# Design review of a nanobody against an Acinetobacter peptidase-domain protein

The target was a Peptidase S24/S26A/S26B/S26C domain-containing protein from Acinetobacter, and the sequence used may be one domain of it.

Target sequence: MRSNLTQQPSNDKSDFLAGDVVVFTDPNKPDHLMTVHKVQGDGVLLNGNRSFALSHLIRTASVAELNAKRRLSAAELVVGEVS

Starting nanobody (VHH): QVQLQESGGGLVQAGGSLTLSCAVSGLTSNRYDAGWFRQAPGKEREFVAAIDLTGRSTYYTDSVKGRFTISRDNAKNTVFLQMNSLKPEDTAVYYCAARAVDEPSGSYGEDIFDYWGQGTQVTVSS

Computed backbone of the complex, before any changes:
């Protein structure tokens, strides 16, 4: 989620660390969990060195998403449980 | 219908250079993101470089940054990887990949790209 109070990208860039579990925020992108391998400039290497994505396209997975092993929609997150 | 054909691989001494080419055919426009991946024996295929449809944004895995340059020639529907200062660790089959897009996607991975070439071998001897 981007802050409307903060100019990109100078202050609160999402500080991912190696090992963080993340998902794409865009529902049209794959919904599987990904693991940060290395932060590189404006983006991150994911799933070891298998993929690259700009940091603003991803966010940390919630506990519910870790349990479901995929990105959840807003409706699924309100229910708090996923099949 | 969409076909990607890599060329330019071969055997080269450490410290040397190669240029890989990827001819893209079957897309009705030059609006695609493209990338290069590589797979060494016994390892998973890994991301090497990506270029967006405009040609302005390029991204590299850390181990090749400063040595490899991805570029594209939209008039010829060709994507290039200039590889300089080659190391034995760069030995792999190199694959090009593409995904038709309307705007830069910002994500470049095996689960993102739709079209893949058959690969070209690059071998770097010490």

Residues are numbered sequentially along each chain, not by an antibody scheme. All structures and binding outcomes here were computed, not measured.

The site centred on the target strand from Arg50 to Leu54. The binder's CDR3 loop lay against it, with backbone hydrogen bonds from Gly106 to target Leu54 and from Tyr108 to target Phe52, and also reached target Phe24, Pro30 and His32. Binder Phe47 in the framework and Tyr59 in CDR2 both rested on target Phe52. Framework Glu44 and Asp62 formed salt bridges with target Arg50 and Lys38, respectively.

Each variant was compared with the working design, the best one so far, which at first was the starting nanobody.

## Y59D

Y59D, in CDR2, was predicted to bind far worse. The tyrosine had lain against target Phe52 and Leu54, and with aspartate the binder could not be placed reliably. Trading a broad ring for a small charged group probably left these hydrophobic residues without a suitable partner.

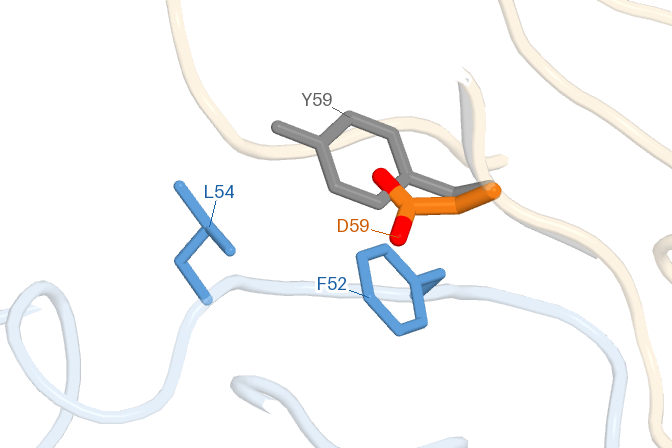
Y59D beside target Phe52 and Leu54, with the old side chain in gray, the new one in orange and target residues in blue. Throughout, dashed lines are the polar contacts of just the one model drawn; the text follows the consensus of the predictions, so the two can differ.

## I112E

I112E, in CDR3, ranked better and became the working design. Isoleucine had touched target Phe24 and Pro30, and glutamate kept the Pro30 contact. Nearby, binder Ser107 and the backbone of Ser105 gained hydrogen bonds to target Lys29, and Ser107 also met target Ala53. A negative charge near that lysine may have helped the loop settle around it.

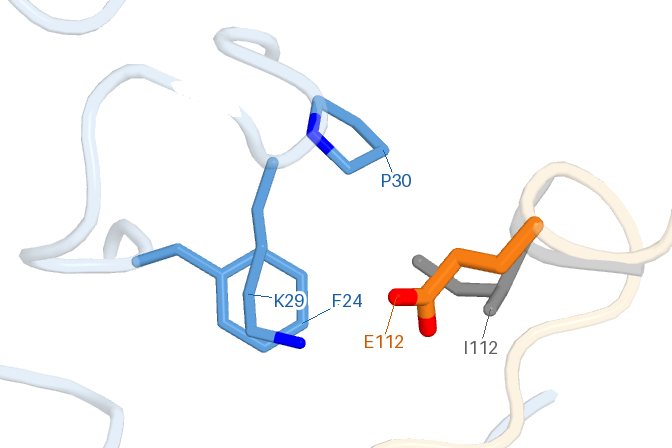
I112E with target Phe24, Lys29 and Pro30.

## G109H

With G109H in CDR3, predicted binding was sharply reduced. The glycine had only grazed target Ser51 and Phe52, and the variant gave no dependable binding arrangement. Glycine takes little room and permits unusual backbone angles, either of which the loop may have needed beside the target strand.

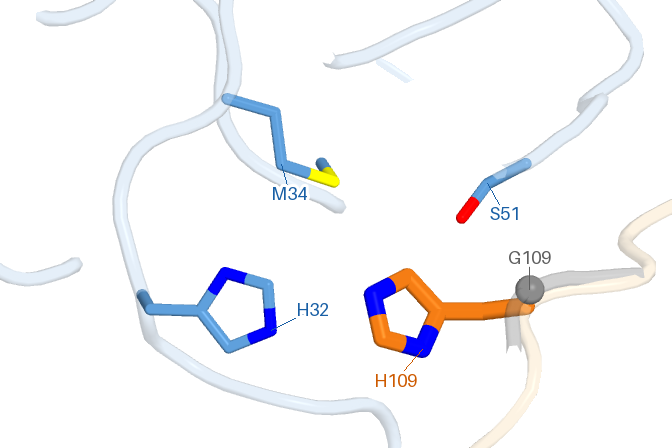
G109H with target His32, Met34 and Ser51.

## R99I

R99I, near the start of CDR3, came out ahead in the prediction and joined I112E in the working design. Neither side chain kept in touch with the target, so the benefit appeared indirect. Binder Ser105 added a hydrogen bond to target Lys29, while binder Asp62 and Asp111 picked up packing against target Leu45 and Pro30, respectively. Removing a positive charge may have eased the approach to the lysine, or isoleucine may have supported the loop differently.

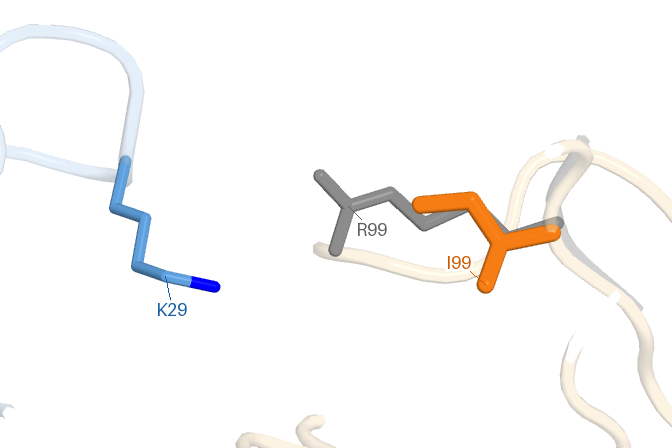
R99I with target Lys29.

## S107V

The CDR3 edit S107V ranked far worse. Valine preserved serine's packing against target Phe24 and Ala53 but had no hydroxyl to bond with target Lys29. Binder Ser105 also lost a hydrogen bond to that lysine, and binder Asp111 let go of target Pro30 and His32. The serine therefore seemed to support a wider polar network that packing alone could not replace.

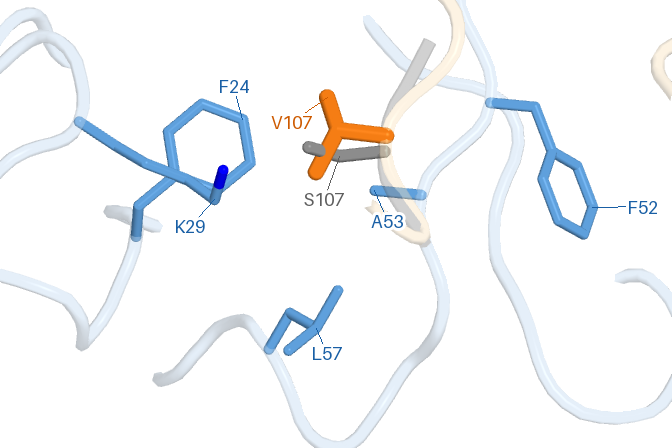
S107V with target Phe24, Lys29, Phe52, Ala53 and Leu57.

## S57R

S57R, in CDR2, left predicted binding essentially unchanged and was not carried forward. Neither serine nor arginine made a lasting contact with the target. The position probably lay far enough outside the interface to accept a long, charged side chain without gain or penalty.

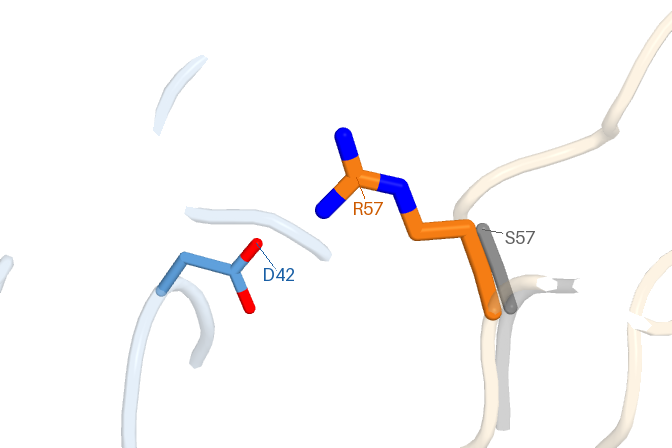
S57R with target Asp42.

## Y108S

Y108S, in CDR3, fell far behind in the prediction. Tyrosine's backbone had hydrogen-bonded to that of target Phe52, whereas serine held no consistent contact. The binder shifted, bringing its Ala50 onto target Phe52 and taking its Phe47 off target Ser51. Serine has the same backbone groups, so the large side chain presumably helped hold them in position.

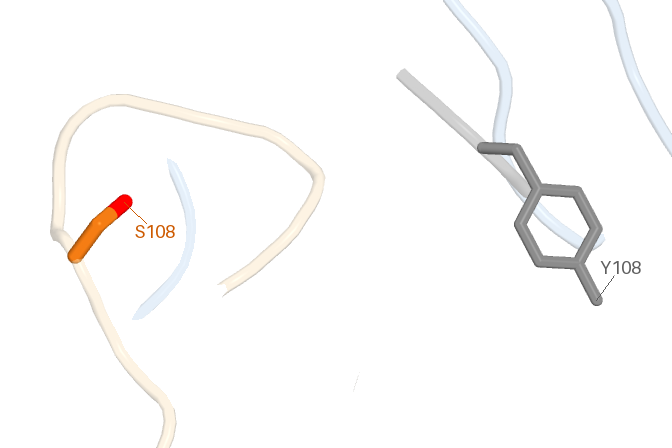
Y108S, with the old binder overlaid on the new pose and no target residue close enough to draw.

## F113L

F113L, late in CDR3, was predicted to bind much worse. Neither residue had a persistent target contact, yet the binder took up a different pose. Direct contacts did not explain the result, though the phenyl ring may have braced the loop within the nanobody.

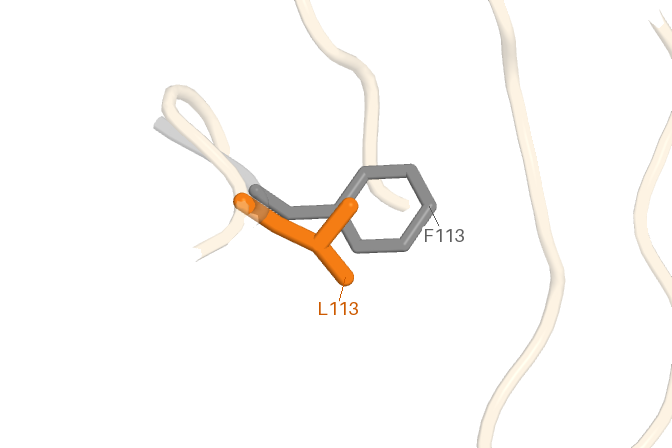
F113L, with the old binder superimposed on the new pose and no target residue within drawing range.

## S105F

Predicted binding dropped steeply with S105F in CDR3. Serine had hydrogen-bonded to target Lys29 through both backbone and side chain, and phenylalanine kept only the backbone bond. Binder Ser107 lost its bond to the lysine too, and binder Asp62 and Asp111 came off target Leu45 and Pro30. A small hydroxyl side chain apparently suited the lysine's charged tip better than a bulky ring did.

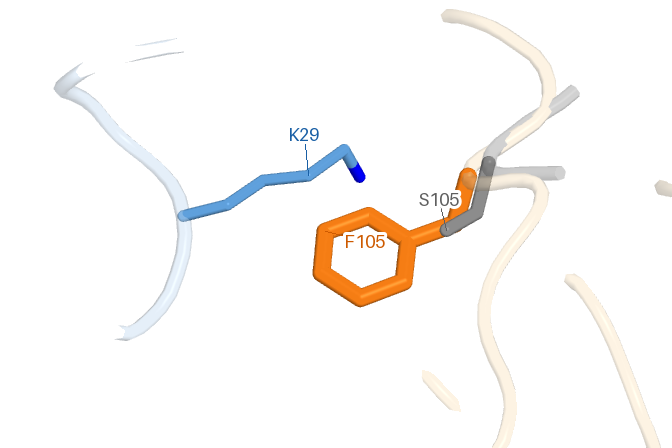
S105F with target Lys29.

## E112V

E112V, in CDR3, ranked far worse. In the working design, which by then included R99I, Glu112 lay against target Phe24 and Pro30 and formed a salt bridge with target Lys29. Valine sustained none of this, and binder Ser105 and Ser107 each lost a hydrogen bond to the lysine. Together with the earlier comparison against isoleucine, this suggested that a long acidic side chain served better here than a branched hydrophobic one.

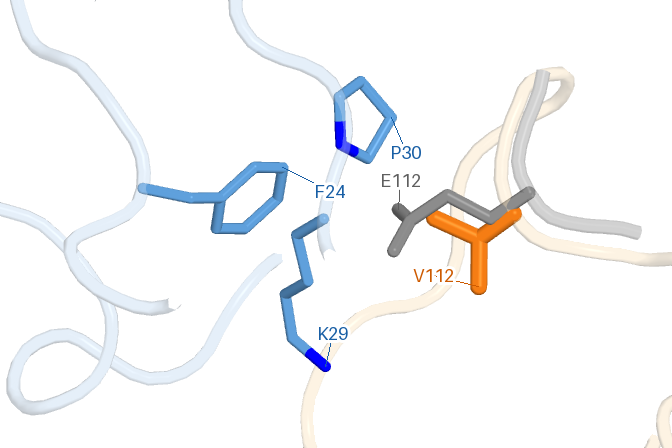
E112V with target Phe24, Lys29 and Pro30.

## S105D

The CDR3 variant S105D came out far behind in the prediction. Although aspartate could in principle pair with target Lys29, it lost serine's hydrogen bonds to that residue and found no stable contact instead. Binder Ser107 also parted from target Lys29 and Ala53. As with phenylalanine, the likely problem was the loss of serine's size and bonding geometry, for which a complementary charge did not compensate.

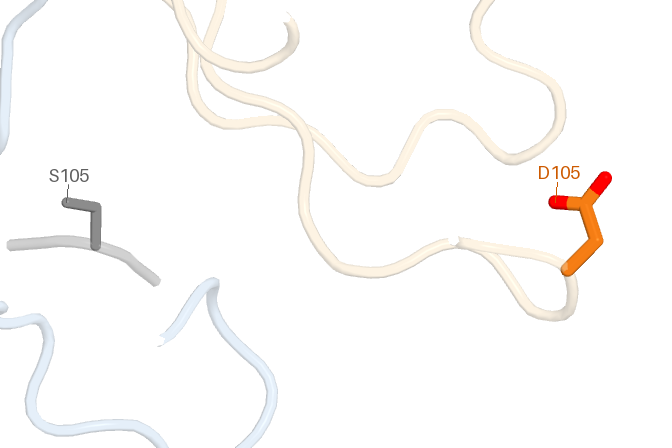
S105D, with the old binder laid over the new pose and no target residue near enough to show.

## Y59L

Y59L, in CDR2, greatly reduced predicted binding. Leucine still met target Phe52 but no longer reached target Leu54. Hydrophobic character alone seemed insufficient, probably because spanning both residues took the length and flat face of tyrosine.

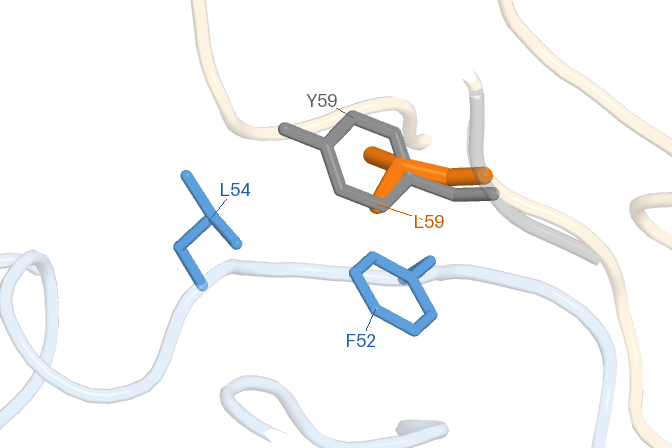
Y59L with target Phe52 and Leu54.

## Y59V

Y59V, at the same position, was predicted to bind far worse. Valine kept target Phe52 and lost target Leu54. Binder Tyr108 gained packing on target Phe52, but binder Phe47 and Asp62 left target Leu45, and binder Ser105 lost a hydrogen bond to target Lys29. Aspartate, leucine and valine all lack tyrosine's ring and reach, the simplest explanation for their shared outcome.

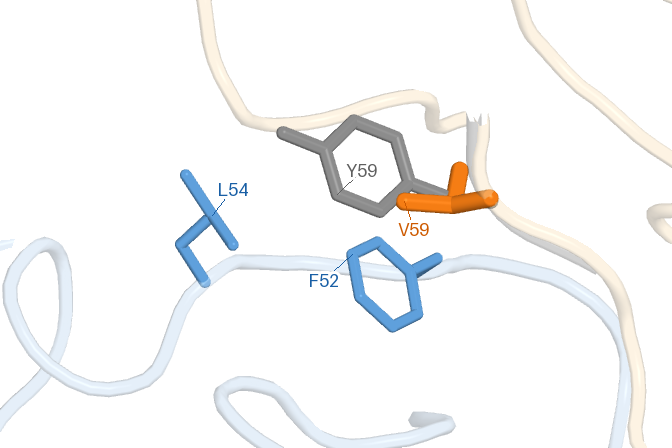
Y59V with target Phe52 and Leu54.

## G106Y

G106Y, in CDR3, ranked much worse. Tyrosine retained glycine's backbone hydrogen bond to target Leu54 and added packing against that residue. Binder Asp111 gained packing on target His32, while binder Phe47 lost target Leu45. These changes did not readily account for so large a drop, and the cost may have been strain in a loop shaped around glycine.

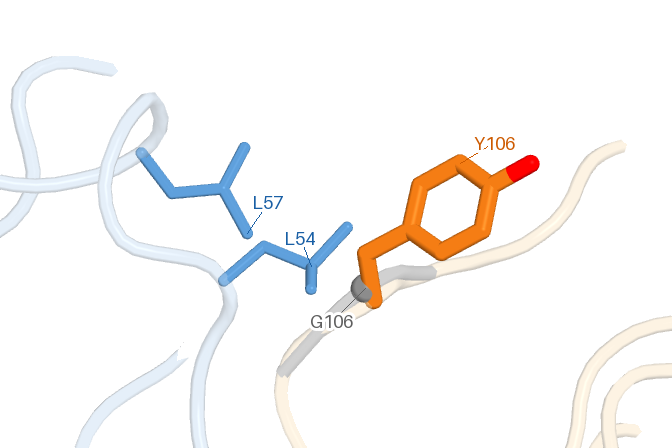
G106Y with target Leu54 and Leu57.

## D111H

With D111H in CDR3, predicted binding was reduced, though less severely than in the preceding variant. Aspartate had rested on target Pro30 and hydrogen-bonded to target His32. Histidine only brushed target Arg50, and the binder moved on the site. The compact carboxylate was probably a better partner for target His32 than a larger, mostly neutral ring.

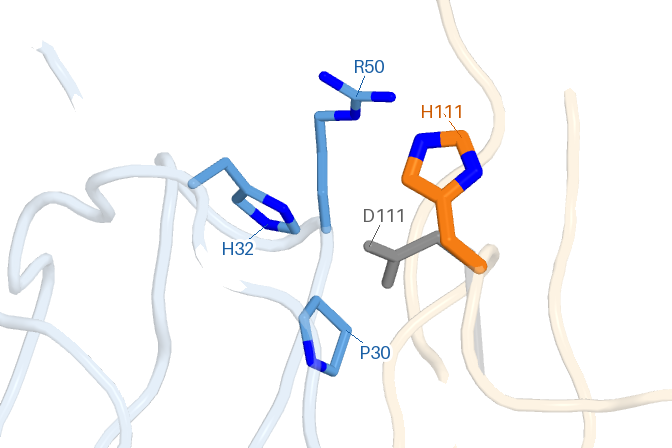
D111H with target Pro30, His32 and Arg50.

## Y108H

Y108H, in CDR3, was predicted to bind far worse. The backbone bond to target Phe52 disappeared, and histidine formed no regular contact. The binder shifted so that its Ala50 met target Phe52 and its Tyr59 met target Asp42 and Gly43, while framework packing on target Leu45, Asn49 and Ser51 was partly lost. The resemblance to Y108S suggested that a smaller, more polar ring could not stand in for tyrosine in supporting the loop.

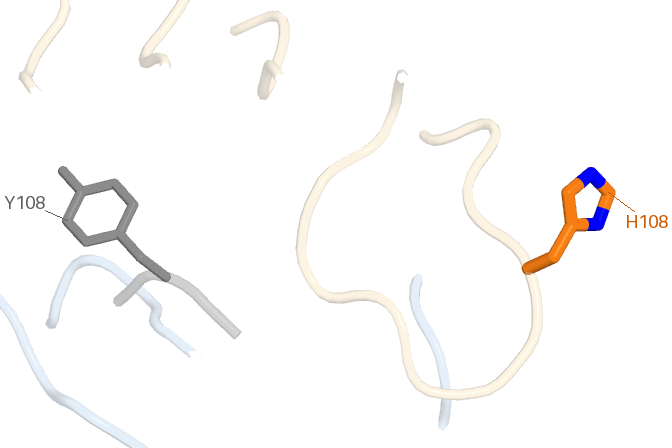
Y108H, with the old binder overlaid on the new pose and no target residue close enough to appear.

## G109K

G109K, in CDR3, came out far behind in the prediction. Where glycine had skimmed the target strand, lysine pressed against target Phe24, Met34 and Ser51. However, binder Asp111 lost target Pro30 and His32, and binder Ser105 lost a hydrogen bond to target Lys29. Taken with G109H, this suggested that a large side chain here disturbed the loop's fit, even when it made contacts of its own.

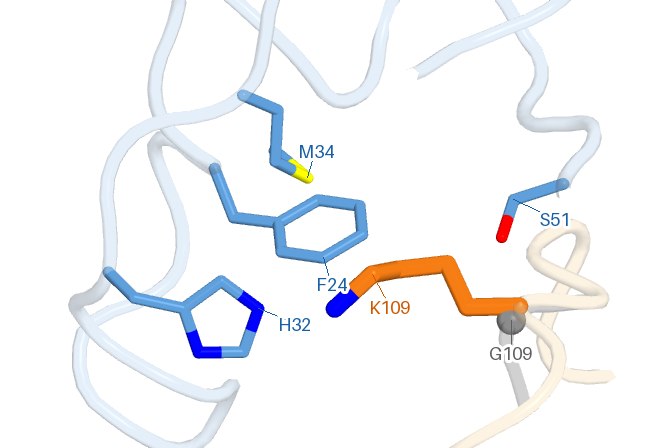
G109K with target Phe24, His32, Met34 and Ser51.

## The R99I/I112E design

The best design overall was R99I/I112E. It ranked far better than the starting nanobody, and its interface was predicted with moderate confidence.

Final sequence: QVQLQESGGGLVQAGGSLTLSCAVSGLTSNRYDAGWFRQAPGKEREFVAAIDLTGRSTYYTDSVKGRFTISRDNAKNTVFLQMNSLKPEDTAVYYCAAIAVDEPSGSYGEDEFDYWGQGTQVTVSS

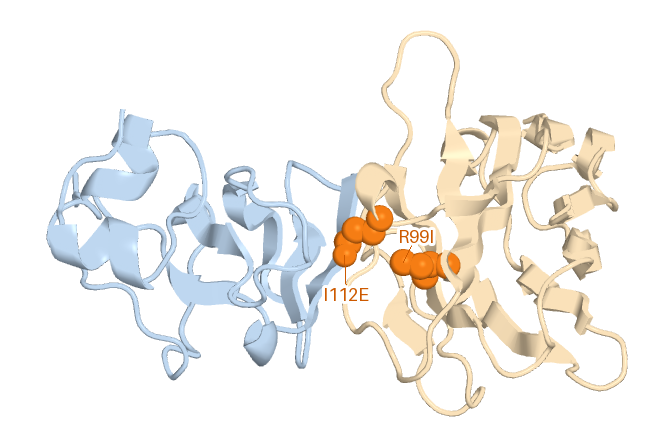
The whole R99I/I112E complex, with the target in pale blue, the binder in pale orange and the changed side chains as orange spheres.

## What this target wants from a binder

The predictions favored a binder that paired its CDR3 backbone with the target strand, through Gly106 and Tyr108, and covered the strand's hydrophobic side chains with aromatic rings. Binder Tyr59 spanned target Phe52 and Leu54 as none of its replacements did. Framework Phe47 and the salt bridges from binder Glu44 and Asp62 also carried the modelled interface, although no edit tested them.

Around target Lys29, the predictions favored a specific polar arrangement on the binder: small hydroxyl side chains at 105 and 107 and glutamate at 112, with aspartate at 111 facing target His32. Away from direct contact, they preferred isoleucine to arginine at binder position 99 and phenylalanine to leucine at 113, and were indifferent between serine and arginine at 57.

The changes to avoid in the binder, by these predictions, were shrinking Tyr59, Tyr108 or Phe113, adding bulk at Gly106 or Gly109, placing aspartate at 105, and making the partners of target Lys29 hydrophobic. Extra packing at the edited residue did not by itself improve predicted binding, and the fit of the whole loop appeared to matter more.